The target is a DUF1858 domain-containing protein from Fervidobacteriaceae.

Target sequence: MSGNVYINENTSFEKIAEYFPYLIQPLLEKGIKVIVCGDVKWGTIGEEIEKMGLKKEDILKELNEIAQKNGGPVRSLKLDL

Starting antibody Fv, numbered sequentially along each chain: VH: QVQLQESGPGLVKPSETLSLTCTVSGFPISDYLWHWVRQAPGKGLEWLGVILSKVYYDYNTPFTSRLTISVDTSKNQFSLKLSSVTAADTAVYYCARLGDFPFDHWGQGTLVTVSS VL: EIVLTQSPDFQSVTPKEKVTITCRASQSVSTNLHWYQQKPDQSPKLLIKHASTLVSGIPSRFSGSGSGTDFTLTINSLEAEDAATYYCQQNYGGSYTFGQGTKLEIK

Structure prediction before any mutation:
Amino acid sequence: MSGNVYINENTSFEKIAEYFPYLIQPLLEKGIKVIVCGDVKWGTIGEEIEKMGLKKEDILKELNEIAQKNGGPVRSLKLDL
Amino acid sequence: QVQLQESGPGLVKPSETLSLTCTVSGFPISDYLWHWVRQAPGKGLEWLGVILSKVYYDYNTPFTSRLTISVDTSKNQFSLKLSSVTAADTAVYYCARLGDFPFDHWGQGTLVTVSS
Amino acid sequence: EIVLTQSPDFQSVTPKEKVTITCRASQSVSTNLHWYQQKPDQSPKLLIKHASTLVSGIPSRFSGSGSGTDFTLTINSLEAEDAATYYCQQNYGGSYTFGQGTKLEIK
């Protein structure tokens, strides 16, 4: 299998901010804010994509390509424990 | 137009805390990855750390016990504190924004000298 | 930890000559490798992003190539204003590191 699926429709904005912070700017360019008033937005990326009327499959594919180029998550859950 | 400006004392005594502020204009600070990078006289660039709002930060390994980076969204500023400084911490300190992988915006830099 | 090693550390060069600077990563960084120019008393200036993409406003004599672990910055016809220190930089997997720098001087 080539390429990992790092982001799916159930991925929370909290997970994006903590593990994939390099997605913040690409998402902002699409009109999707992860951080609002200094706090992480409630909910999942899939819910927001639908709410905005964007094509979920296309957006998730692009986010995963960006994540692959950036080497995946920036921290390990083991390091957090 | 995004602009970054470092400010703070240019002289710090050994064992004290170096404290700098980066003021960001042209863009809300909460939406980007903000970095501190330093350069000792005649030496190369050294990455210090990154912050994203109050939700993500990371520090270069040698600095994890001495470095704090923080954000003040009301002033559109982020700050650096480096405790227990020595002469080895004398450097030009830069703030920078990460944009689409590279550091696309830099402050002008401020020299901090650690001396008695 | 991803270490970037540049070569050479220093080069004295004649105008109009071709200059090649290399950057080797201790592990793959894909194409997440960028090049900066720094002149004395100035902030670093981005030249090349994503290994090979020339930044708008940078002269076309600058080019970059490579992927994975081996990267090259090329100046095809050196001009006097190109005397500076050059750095590679990567941000892969949450790691942010610079090469040690390459200083170019004009003969």

All structures and outcomes here are computed rather than measured, with a model's interface score standing in for binding.

The first round makes the heavy-chain substitution L33I in CDR-H1, and the variant scores far below the starting design, which remains the baseline. Leu33 rests against target Pro21, whereas with isoleucine the model cannot place the antibody reliably. The two side chains are equal in size, but isoleucine branches closer to the backbone, which suggests that shape matters here.

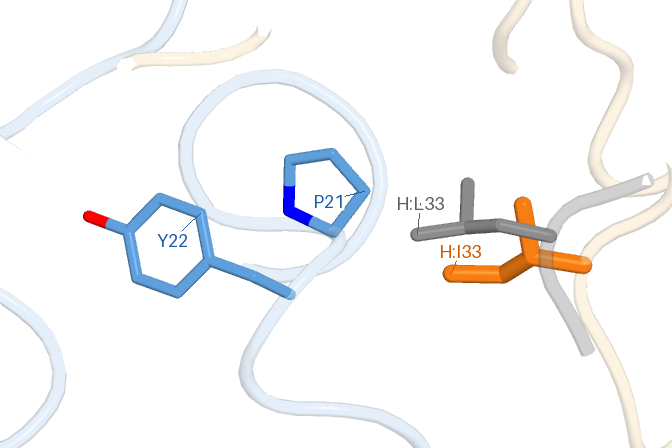
Heavy-chain L33I, with the old side chain in gray, the new one in orange, and target Pro21 and Tyr22 in blue. Throughout, dashed lines are the polar contacts of just the one model drawn; only those that persist from model to model count as bonds in the text.

Round 2 tries heavy-chain K54Y in CDR-H2, which is far inferior by the score. Lys54 only grazes target Gly38 and Asp39, and the tyrosine variant yields no dependable complex. A positive charge near Asp39 may be worth more than such light contact implies, or the ring may be too bulky for this spot.

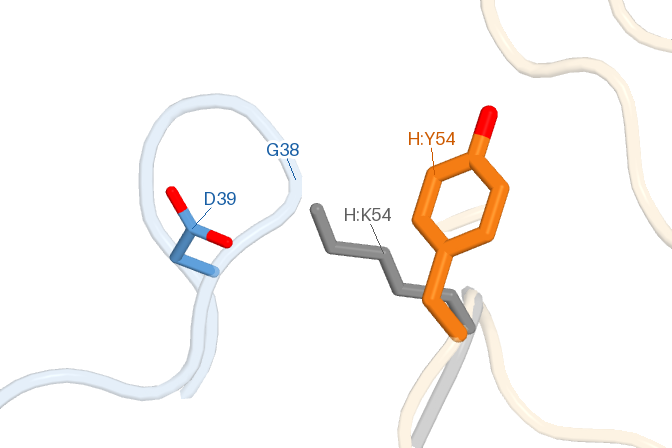
Heavy-chain K54Y beside target Gly38 and Asp39.

In round 3, heavy-chain G99Y in CDR-H3 scores above the baseline. Gly99 scarcely reaches target Gln25, but Tyr99 lies against Gln25 and Glu29 and hydrogen-bonds to the latter. These target residues are a helical turn apart, and tyrosine probably suits them because it can cover their side chains while offering a polar hydroxyl. Elsewhere, heavy-chain Phe101 gains contact with target Lys69, and light-chain Asn32 loses its hydrogen bond to target Asn70. G99Y is carried forward.

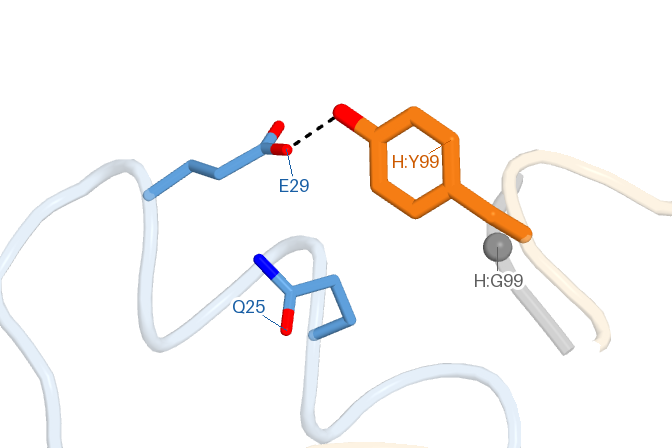
Heavy-chain G99Y with target Gln25 and Glu29.

Heavy-chain L98E, next door in CDR-H3, scores far below the new baseline in round 4. Leu98 has no persistent contact with the target, and the glutamate variant cannot be placed with confidence, so direct contacts do not explain the loss. The leucine may support the loop from within, where a charge would be poorly tolerated.

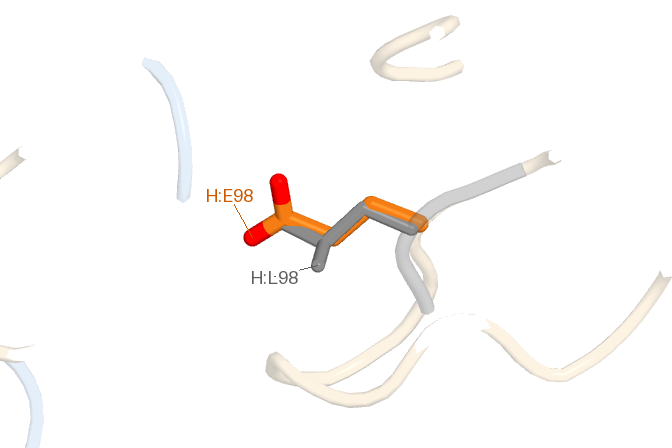
Heavy-chain L98E laid onto the earlier design's pose, with no target residue close enough to draw.

Round 5 introduces light-chain G94W in CDR-L3, and the result is far inferior by the score. Gly94 brushes target Asn70 and Val74, and no reliable arrangement emerges with tryptophan. The large indole may lack room, or the loop may need the backbone freedom of glycine.

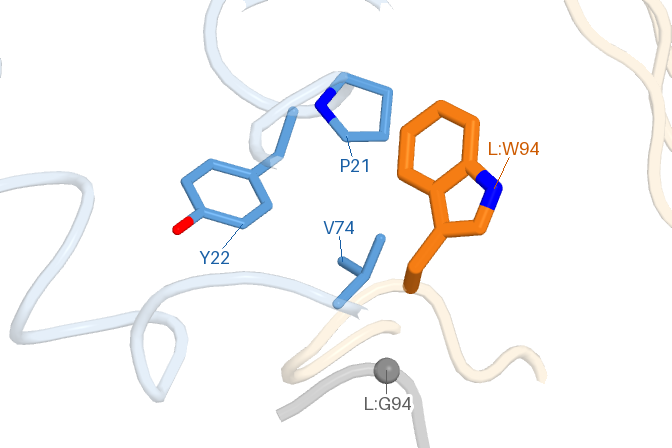
Light-chain G94W near target Pro21, Tyr22 and Val74.

The neighboring light-chain substitution G93W, in round 6, also scores far below the baseline. The backbone of Gly93 hydrogen-bonds to the backbone of target Asn70, while the tryptophan variant has no trustworthy pose. Such a bond needs the main chains to approach closely, and glycine plausibly allows this with the least strain.

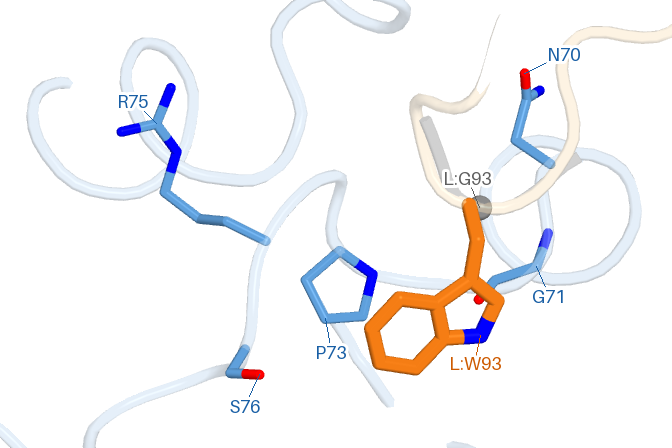
Light-chain G93W with target Asn70, Gly71, Pro73, Arg75 and Ser76.

Round 7 returns to CDR-H1 with heavy-chain L33F, which scores below the baseline. Leu33 now touches both Pro21 and Tyr22 of the target, but Phe33 keeps only Pro21. Heavy-chain Phe101 trades target Lys69 for Tyr22, and the hydrogen bond from light-chain Asn32 moves from the backbone of target Lys69 to Asn70. A flat ring seems to fit this patch less well than leucine, despite its larger hydrophobic surface.

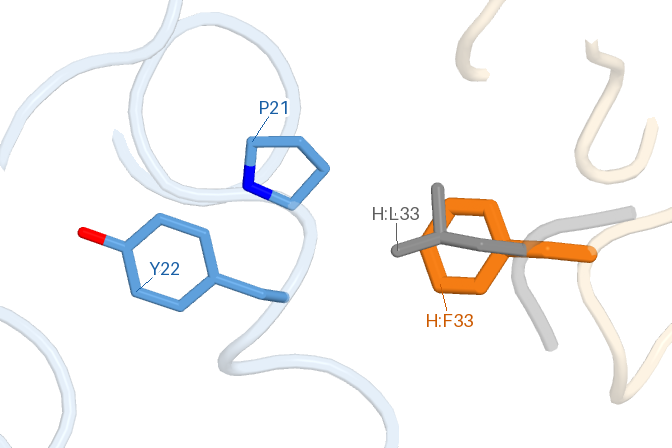
Heavy-chain L33F beside target Pro21 and Tyr22.

In round 8, light-chain S30N in CDR-L1 is superior by the score. Ser30 makes no lasting target contact, whereas the longer Asn30 reaches target Lys69. Light-chain Asn32 switches its hydrogen bond from the backbone of that lysine to target Asn70. In the heavy chain, Phe101 shifts from target Lys69 to Tyr22, and Tyr99 loses its packing against target Glu29. The same Asn32 and Phe101 shifts accompany the loss in round 7, so the new Asn30 contact is the likelier source of the gain. S30N joins the baseline.

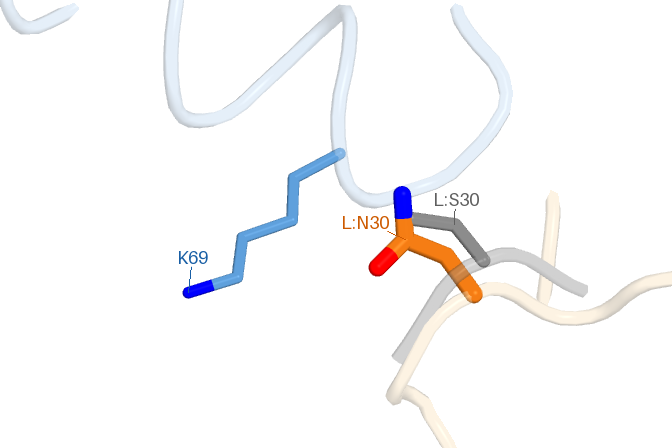
Light-chain S30N next to target Lys69.

Round 9 makes heavy-chain L52G in CDR-H2 and scores far below the baseline. Leu52 sits on a hydrophobic patch formed by target Pro21, Ile24 and Ile35. With glycine the model settles on no convincing complex, probably because that patch loses its nonpolar cover and the loop becomes more flexible.

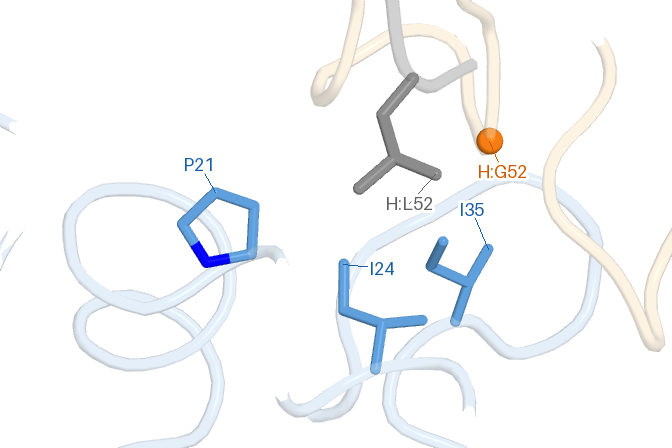
Heavy-chain L52G with target Pro21, Ile24 and Ile35.

Round 10 repeats heavy-chain L33I on the current baseline, and it is again far inferior by the score. This time the complex can be modelled, and Ile33 touches target Pro21 just as Leu33 does. The contacts therefore leave the drop unexplained, although a preference for leucine's shape fits every result at this position.

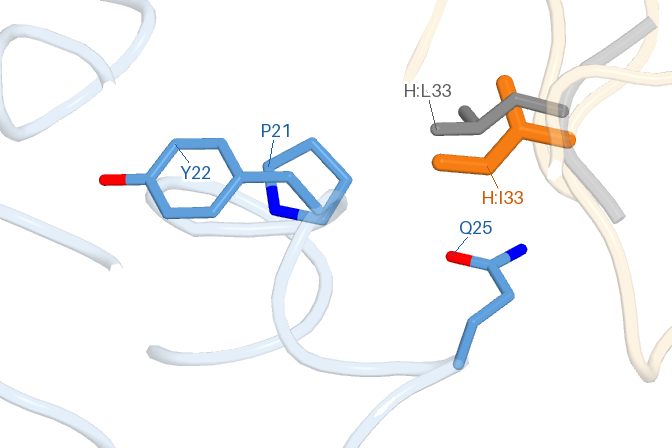
Heavy-chain L33I with target Pro21, Tyr22 and Gln25.

Heavy-chain F101S in CDR-H3 scores below the baseline in round 11. Phe101 spans target Tyr22, Ile66 and Asn70, while serine merely skims Asn70. Light-chain His50 picks up packing and a hydrogen bond with target Lys69, which may partly offset the missing ring.

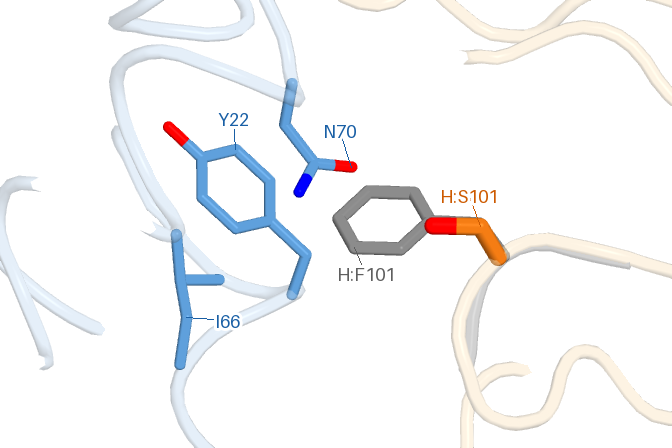
Heavy-chain F101S near target Tyr22, Ile66 and Asn70.

Round 12 tests heavy-chain F101L, which scores far below the baseline. Leucine keeps the contact with target Asn70 but loses Tyr22 and Ile66. Together with round 11, this suggests that the site needs the reach and flat face of an aromatic ring. Hydrophobicity alone appears insufficient, since the more conservative substitution fares worse than serine.

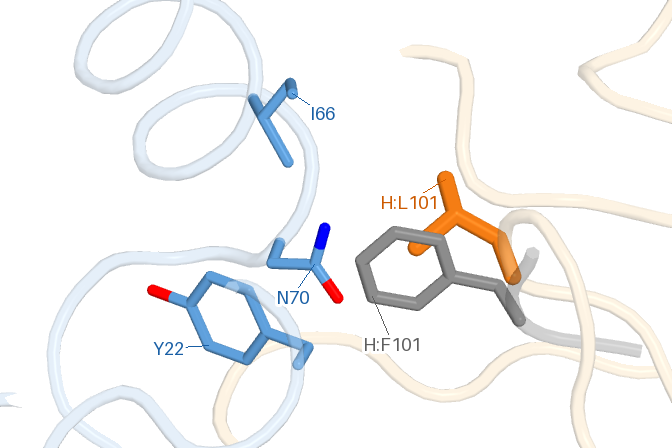
Heavy-chain F101L near target Tyr22, Ile66 and Asn70.

In round 13, light-chain G93I is far inferior by the score. The baseline's backbone hydrogen bond from Gly93 to target Asn70 gives way to a complex too uncertain to interpret. Isoleucine strongly restricts backbone angles and may deny CDR-L3 the shape that glycine permits.

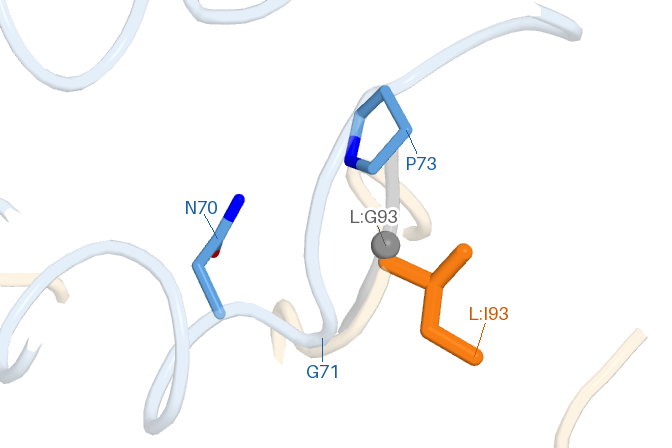
Light-chain G93I with target Asn70, Gly71 and Pro73.

Light-chain Y92H, also in CDR-L3, scores far below the baseline in round 14. Like tyrosine, histidine lies against target Asn70 and Gly71, and it adds a hydrogen bond to the backbone of target Lys69. However, light-chain Asn30 loses its contact with that lysine. The added bond apparently cannot make up for the smaller ring, the disturbed neighbor, or both.

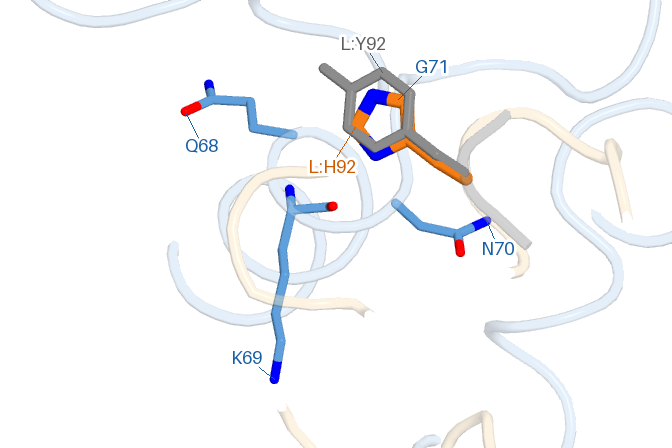
Light-chain Y92H beside target Gln68, Lys69, Asn70 and Gly71.

Round 15 tries light-chain G93Y, and this too is far inferior by the score. Tyr93 retains the backbone hydrogen bond to target Asn70 and adds contact with Gly71, while light-chain Asn30 again parts from target Lys69. Keeping the bond is thus not enough. With tryptophan, isoleucine and tyrosine all disfavored, bulk at this position probably upsets the fit of the surrounding loops.

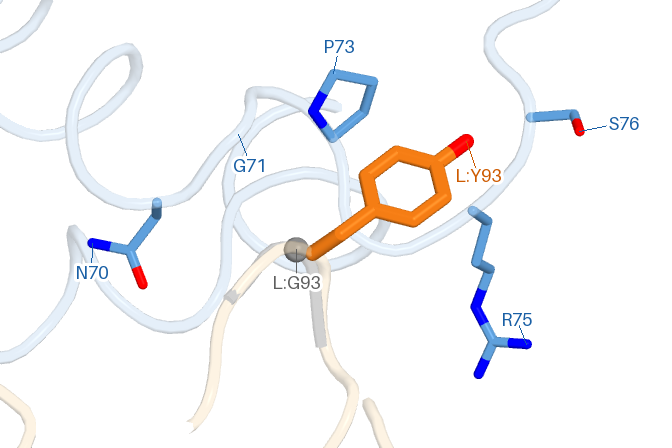
Light-chain G93Y with target Asn70, Gly71, Pro73, Arg75 and Ser76.

In round 16, heavy-chain Y57R in CDR-H2 scores above the baseline and is kept. Tyr57 and Arg57 both hydrogen-bond to target Arg75 through their backbone, so the new side chain adds no direct contact. Heavy-chain Tyr99 regains its packing against target Glu29. The benefit may be indirect, and the local contacts do not account for it.

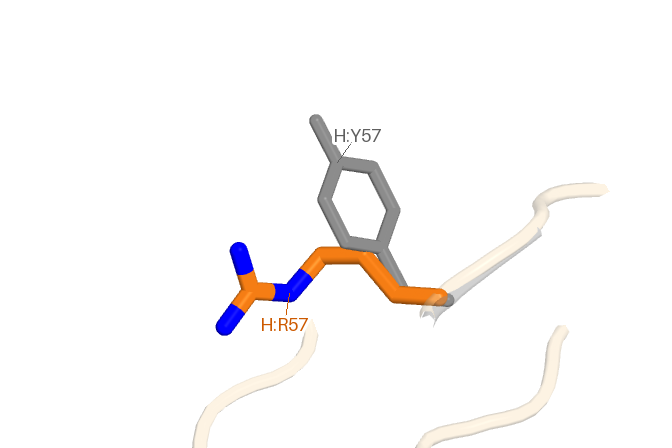
Heavy-chain Y57R, with no target residue close enough to draw.

The best design combines heavy-chain G99Y and Y57R with light-chain S30N. It scores far above the starting design, and its interface is predicted with confidence.

Final sequence: VH: QVQLQESGPGLVKPSETLSLTCTVSGFPISDYLWHWVRQAPGKGLEWLGVILSKVYRDYNTPFTSRLTISVDTSKNQFSLKLSSVTAADTAVYYCARLYDFPFDHWGQGTLVTVSS VL: EIVLTQSPDFQSVTPKEKVTITCRASQSVNTNLHWYQQKPDQSPKLLIKHASTLVSGIPSRFSGSGSGTDFTLTINSLEAEDAATYYCQQNYGGSYTFGQGTKLEIK

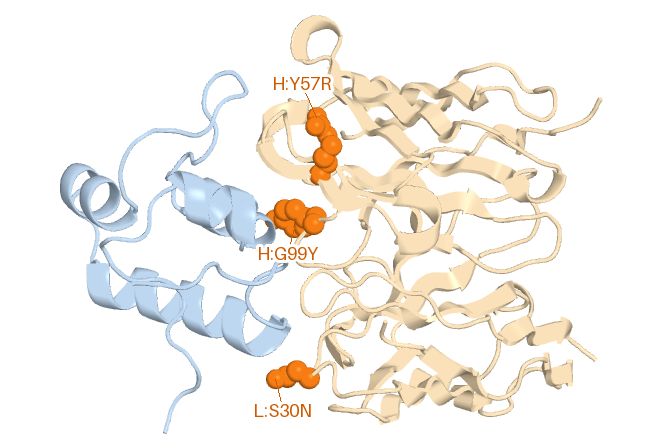
The final complex, with the target in pale blue, the binder in pale orange, and side chains that differ from the start as orange spheres.

The predictions favor closely fitted hydrophobic side chains at the heart of the heavy-chain interface: Leu33 against target Pro21 and Tyr22, Leu52 against target Ile24 and Ile35, and the ring of Phe101 across target Tyr22, Ile66 and Asn70. Around these, they favor heavy-chain Tyr99 over target Gln25 and Glu29, and heavy-chain Lys54, which forms a salt bridge with target Asp39 in the final model. Arginine is preferred to tyrosine at heavy-chain position 57, for unclear reasons.

In the light chain, the predictions favor a close approach to target Lys69, Asn70 and Gly71, with Asn30 and Tyr92 supplying packing, and Asn32 and the Gly93 backbone supplying hydrogen bonds. They disfavor bulk at light-chain Gly93 and Gly94, and histidine in place of Tyr92. In the heavy chain, they disfavor a negative charge at Leu98, tyrosine in place of Lys54, and reshaping or trimming the central hydrophobic residues, even by substitutions that look conservative.